Scientist: How does a binder grip a patch of loops where greasy side chains sit among amides, charges and exposed backbone? That is the problem posed by this pentapeptide repeat protein from an unclassified Nostoc.

The target sequence is: MDGEELRRRYAAGERDFSGLNLRGVNISGSEPMEDVFINIDLSGINLSGANLTDTILAGADLTDANLSNANLTSAHLGQCKLIRANLSGANLTKACLDVVKFMDTDMSGAELRSASISQTQLGNTNMSGAKHVSNVDWTGTTVRGLVLEDGSVLNDDHDW

The starting minibinder is: MKEAKKILYKVKLLLLQRAHEILKEIKDDDNKKEERQEAIDIFQIINKLEDAIEEGDEEKFEKLLKEVLKKFGDYIEKVKEEVKEYLNQ

Folding the sequences together gives this model.
Amino acid sequence: MDGEELRRRYAAGERDFSGLNLRGVNISGSEPMEDVFINIDLSGINLSGANLTDTILAGADLTDANLSNANLTSAHLGQCKLIRANLSGANLTKACLDVVKFMDTDMSGAELRSASISQTQLGNTNMSGAKHVSNVDWTGTTVRGLVLEDGSVLNDDHDW
Amino acid sequence: MKEAKKILYKVKLLLLQRAHEILKEIKDDDNKKEERQEAIDIFQIINKLEDAIEEGDEEKFEKLLKEVLKKFGDYIEKVKEEVKEYLNQ
């Protein structure tokens, strides 16, 4: 299944794409063509357990999305909205999450080795049990209500 | 703001394509900070444009769109004239 097919099925009302193999798929969209308007709205999509290795999701609205236990190794999620998204247990090794809107996001138990989560704000985000947090690029990222991998809570903004 | 949302969608897709190309090229070379910063700048101006629309602040949106033309005009060539026409209203 390619990205255009996935977006068409989503627009038709389908939400369950769990467990699919979407390795290397460009989900974010085609180039703007004069006769095609495709928004990047994937809110509420279920991608739990999907293979999203090397997938392009940049700029997508993933509000309320279920990405639990998904393989997001080397995925491109820059400029996404992950408001209330479930990333629990996801593999985010080498993923780009720069300039992502995090609010009420669950990243508990996620694998974060070599991920980039820069230039954003982590609002009310759960990272309890997350792995390799010290290997993440946190440049320019601030926090409010962050639950750290050890379960402790940070309520103050700070630069990483 | 209906026309603003339409023009933003077109601008966003073209800018995101460029940001992805940048990040793909530097994946194997962590010493290319300046190139990564261009992708981050692209993401940030898209966020600001989207925020302006969400806030209903048309003046802020137009100012930011002028900034896109100045800084990233080459990346949005396909819609550059449409952007300029929007701004001349």

Colleague: Every structure and binding outcome here is computed, not measured. The binder's first helix meets mostly nonpolar target residues, including P32, F37, I56 and A58. Its second faces a more polar stretch around the target's Q79, D98 and K101. Each candidate is compared with its parent, the best design so far.

Scientist: In what direction, if any, would the binder mutations L13->F, Q17->K and R36->K move binding?

Colleague: Sharply downward, in the prediction. K36 keeps the salt bridge to target D98 and adds D137 and S116, but F13 loses target I40 and the binder shifts, shedding other first-helix contacts. The ring may fit poorly where leucine sat.

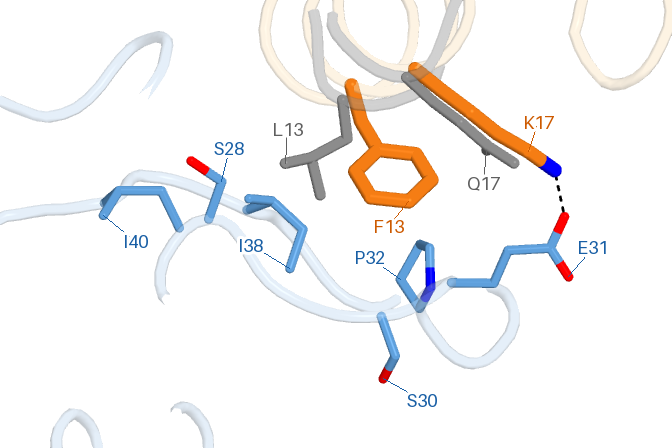
L13->F and Q17->K near target E31, P32 and I40, with old side chains gray, new ones orange and target residues blue. The close-ups each come from a single predicted structure, whose polar contacts are dashed; the text counts only contacts that most of the models share.

Scientist: Does the candidate with Y9->E and F43->I still hold on as well?

Colleague: No, it is predicted to hold far less well, and cannot be placed reliably. In the parent, Y9 lies against target F37, I38 and N39, while F43 covers target G78, Q79, D98 and V99. Removing both rings probably sacrifices much buried surface.

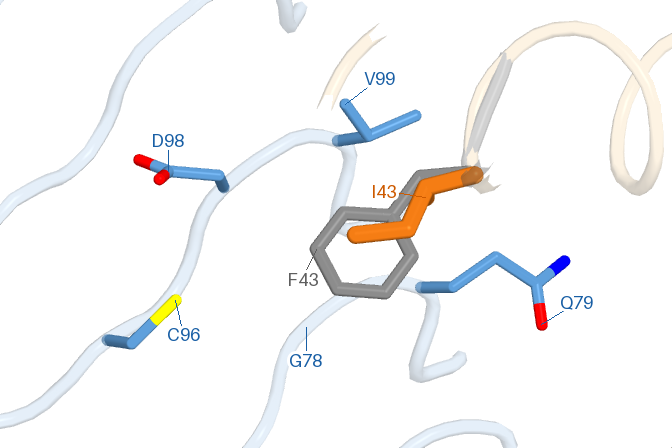
F43->I, overlaid on the parent's pose, near target G78, Q79, D98 and V99.

Scientist: If we swap in Q17->Y and K78->A, does the binder hold on any differently?

Colleague: Yes, its modelled hold is much weaker. Alanine cannot keep K78's salt bridge to target E31, and Y17 only grazes target S30 and E31, apparently poor compensation. Binder L13 also slides from target P32 and I40 to F37 and I38.

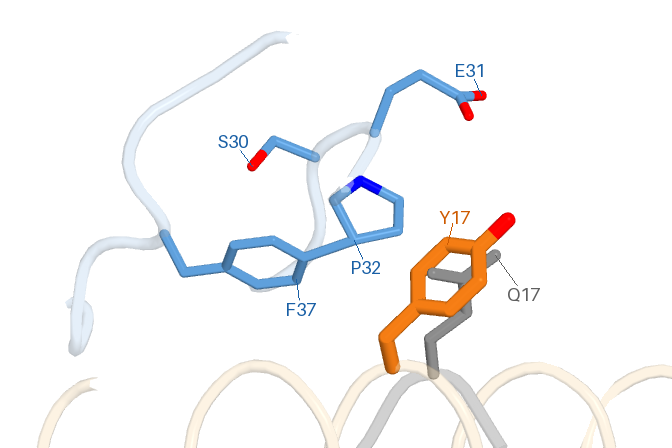
Q17->Y near target S30, E31 and P32.

Scientist: Tell me if Y9->I, K10->L and E50->L compromise binding.

Colleague: Yes, severely, by prediction, leaving no trustworthy arrangement. K10 only brushes target P32 in the parent, so the likelier costs are Y9's ring and E50's hydrogen bond to target Q79.

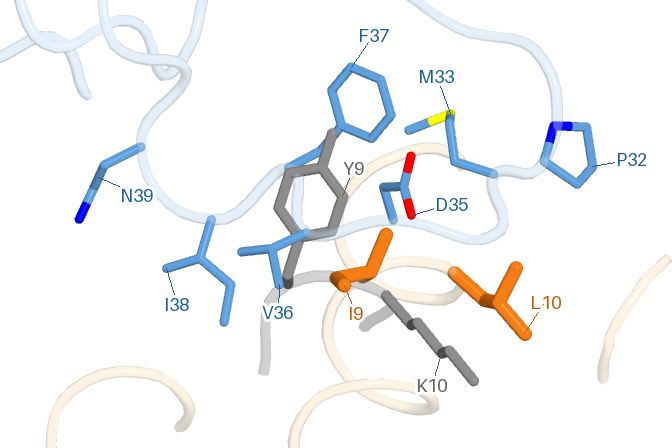
Y9->I and K10->L near target P32, F37, I38 and N39.

Scientist: Which way, if any, would K10->A with E50->I move binding?

Colleague: Far downward, as computed, with the binder's placement uncertain. Y9 remains this time, which casts suspicion on E50->I, since isoleucine's side chain cannot hydrogen-bond to target Q79. Losing the lysine may also matter.

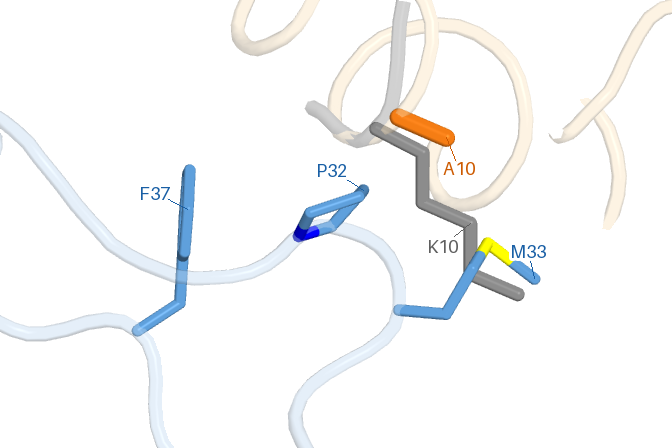
K10->A near target P32, M33 and F37.

Scientist: With F43->Y, I46->Q and N47->E, does the binder hold as well as before?

Colleague: No, predicted binding is far weaker, with no dependable pose. All three parent residues touch target Q79. Adding a hydroxyl, an amide and a charge there may bury polar groups without suitable partners.

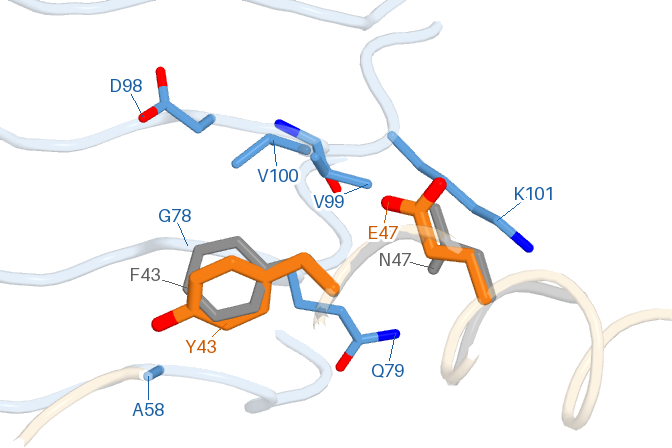
F43->Y and N47->E, overlaid on the parent's pose, near target Q79, D98 and K101.

Scientist: If we swap in H20->V and I40->L, does the hold change?

Colleague: Yes, it is predicted to improve. V20 keeps histidine's contacts with target I56 and H76, and binder K24 now joins in. L40 retains target Q119 and adds D98. These aliphatic shapes may fit more snugly, though neither can take sole credit. This candidate becomes the parent.

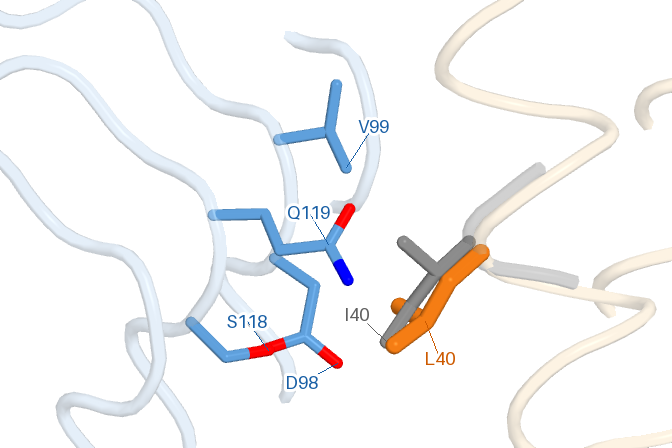
I40->L near target D98, V99 and Q119.

Scientist: Tell me whether Y9->I, L16->N and K24->V compromise binding.

Colleague: Yes, expected binding falls steeply. I9 loses tyrosine's contacts around target F37, N16 only skims the target A58 and G59 that leucine covered, and V24 gives up target I56. The first helix seems to lose too much packing.

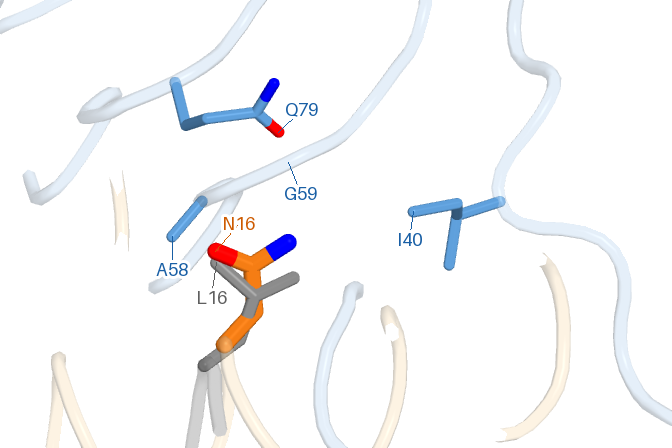
L16->N near target A58, G59 and Q79.

Scientist: In what direction would Y9->F and K10->S move binding?

Colleague: Downward, in the model. F9 still meets target F37, I38 and N39, and binder position 10 stays marginal, so the contacts don't explain the drop. Either the hydroxyl or the lysine could matter.

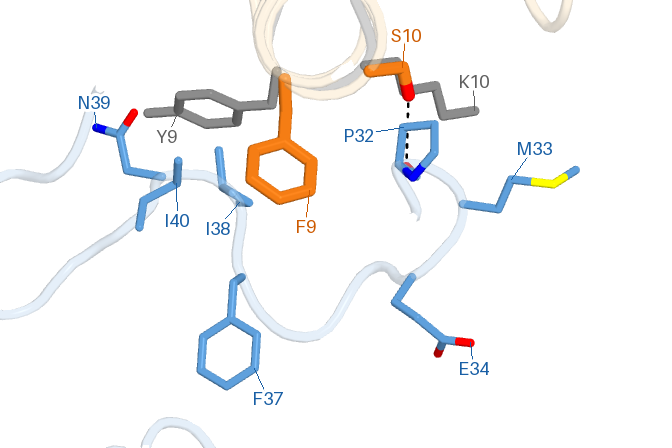
Y9->F and K10->S near target P32, M33, F37 and N39.

Scientist: Does the candidate with E50->T and K78->L hold as well as its parent?

Colleague: No, its computed hold is far weaker. K78 only grazes target E31 in this parent, whereas T50 loses a hydrogen bond to target Q79, presumably because threonine is too short. A new bond from binder Q44 to the backbone of target Q119 apparently cannot compensate.

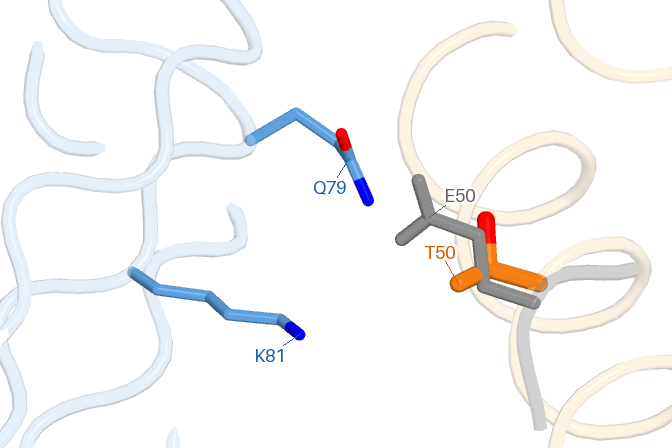
E50->T near target Q79 and K81.

Scientist: Do R36->K, I46->L and N47->T make the binder hold on any differently?

Colleague: Yes, it is predicted to hold better. R36 has no lasting contact in this parent, while K36 hydrogen-bonds to target S116 and pairs with the negative charge of target D137. L46 preserves the packing against target Q79, and T47 the hydrogen bond. Lysine's new partners plausibly help, but it isn't isolated, and it also appears in the much weaker candidate with L13->F and Q17->K. All three mutations carry forward.

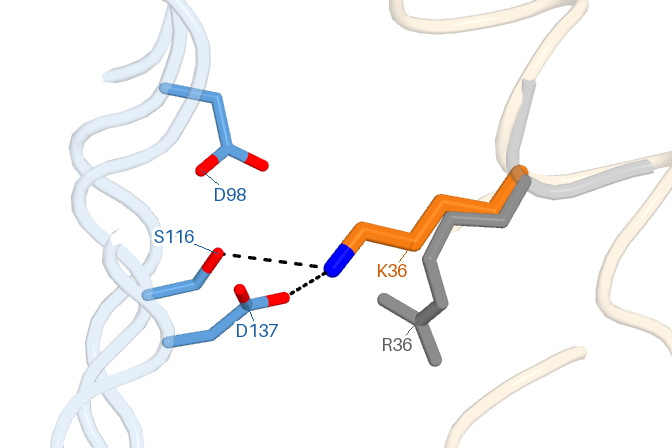
R36->K near target D98, S116 and D137.

Scientist: Tell me if L13->F, Q17->K and L46->A compromise binding.

Colleague: Yes, heavily, according to the prediction, and no reliable pose emerges. The parent's L13 nestles against target E31, P32 and I40, where phenylalanine may be too bulky. Alanine probably also forfeits L46's contact with target Q79.

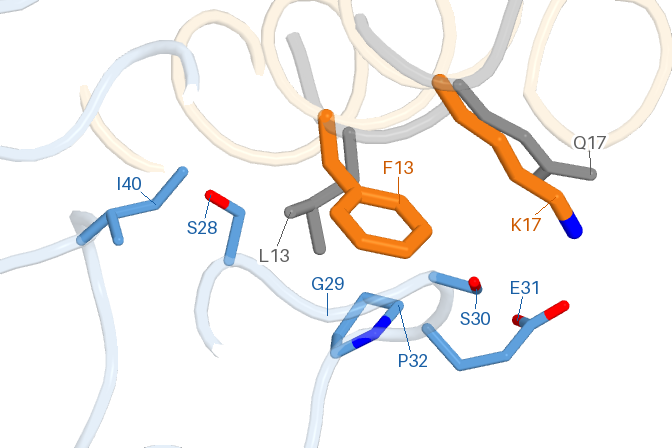
L13->F and Q17->K, overlaid on the parent's pose, near target S30, E31, P32 and I40.

Scientist: Which way, if any, would L40->I and K48->L move binding?

Colleague: Neither; predicted binding stays about level. Binder I40 keeps target D98 and Q119 and adds V99, while binder Q44 loses its hydrogen bond to Q119. Neither lysine nor leucine at 48 steadily engages the target. The parent stays.

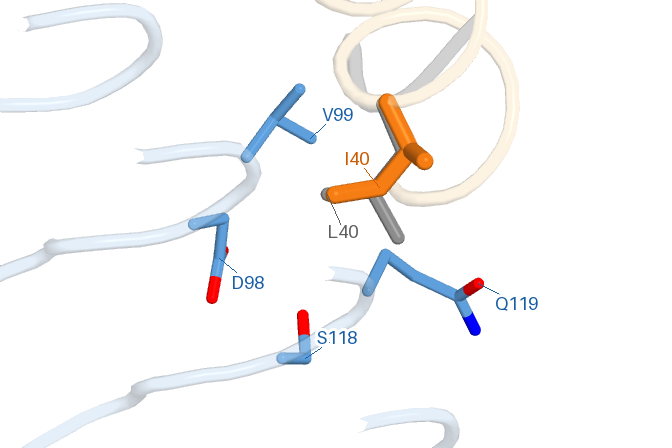
L40->I near target D98, V99 and Q119.

Scientist: Does the binder still hold as well with L13->F, L16->Y and K36->Q?

Colleague: No, far less well in the model, and its position is uncertain. Two rings replace leucines that fit against target P32 and A58, possibly crowding the first helix. Neutral glutamine also cannot keep the salt bridge to target D137.

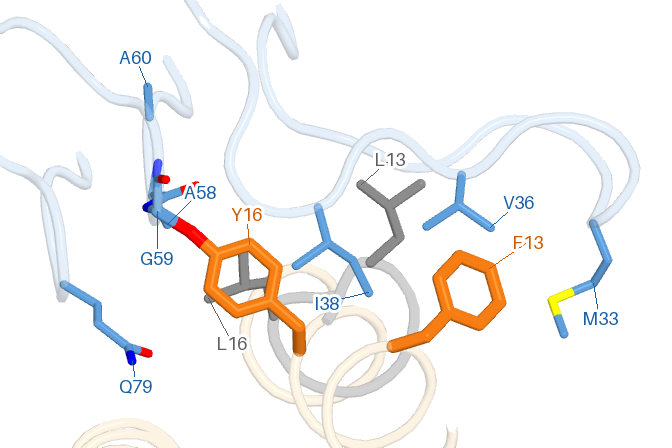
L16->Y and L13->F near target I38, A58 and G59.

Scientist: If we swap in L16->Y, K24->Y and D51->W, is the hold any different?

Colleague: Yes, it is expected to be much weaker, with no credible placement. The parent's L16 lies close against target A58 and G59, and K24 against target H76, so rings may lack room. Tryptophan also removes D51's salt bridge to target K101.

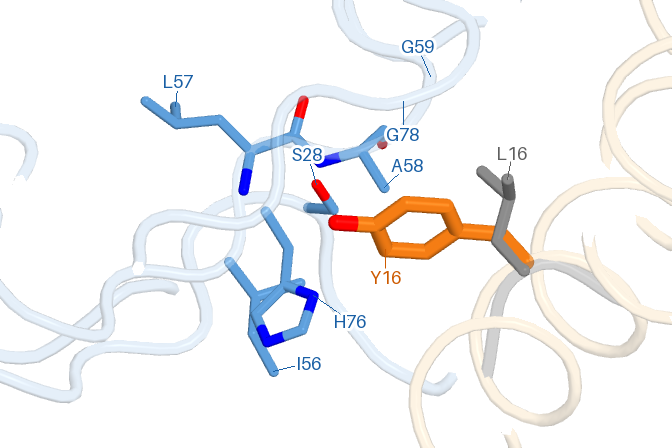
L16->Y, overlaid on the parent's pose, near target I56, A58 and G59.

Scientist: Tell me whether Y9->F, L16->H and L23->T compromise binding.

Colleague: Yes, predicted binding drops greatly, and the pose is unresolved. L23 only brushes target H76 and C96 in the parent. A polar histidine over target A58 and G59 is a likelier culprit, though Y9->F may contribute.

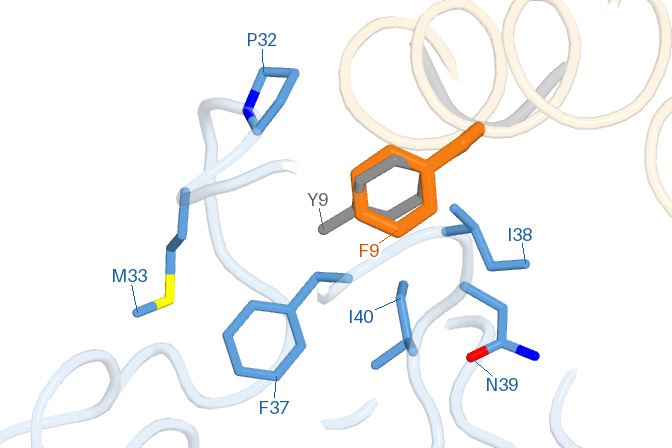
Y9->F, overlaid on the parent's pose, near target P32, F37, I38 and N39.

Scientist: Which design is best overall?

Colleague: The one carrying H20->V, R36->K, I40->L, I46->L and N47->T. It is predicted to bind far better than the start, with a confidently modelled interface.

Its sequence is: MKEAKKILYKVKLLLLQRAVEILKEIKDDDNKKEEKQEALDIFQILTKLEDAIEEGDEEKFEKLLKEVLKKFGDYIEKVKEEVKEYLNQ

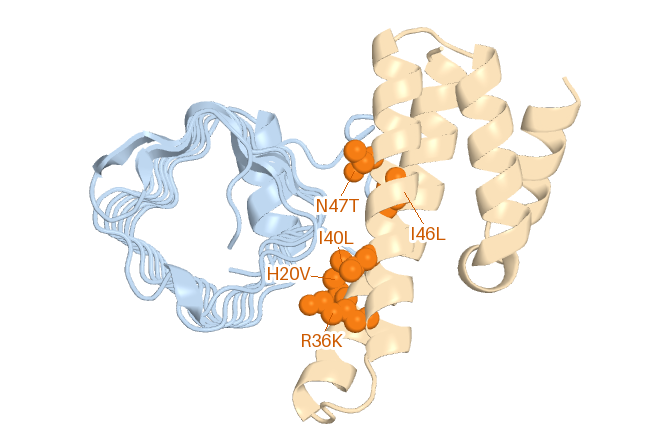
The final complex, with the target pale blue, the binder pale orange and side chains that differ from the start as orange spheres.

Scientist: So what does this target want from a binder?

Colleague: On the first helix, the predictions favor tyrosine at 9 against the target's F37 loop, leucines at 13 and 16 over target P32 and A58, and compact valine at 20 against target I56 and H76.

On the second, they favor surrounding target Q79 with phenylalanine at 43, an aliphatic residue at 46, and hydrogen bonds from T47 and E50. Leucine or isoleucine serves at 40. Binder K36, D51 and E54 supply opposite charges for target D137, K101 and K81, respectively.

They disfavor rings at binder positions 13 and 16, polar residues at 16, losing the rings at 9 and 43, extra polarity at 43 and 46, and short or greasy replacements for E50. Because the mutations come in groups, each single-position preference remains an inference.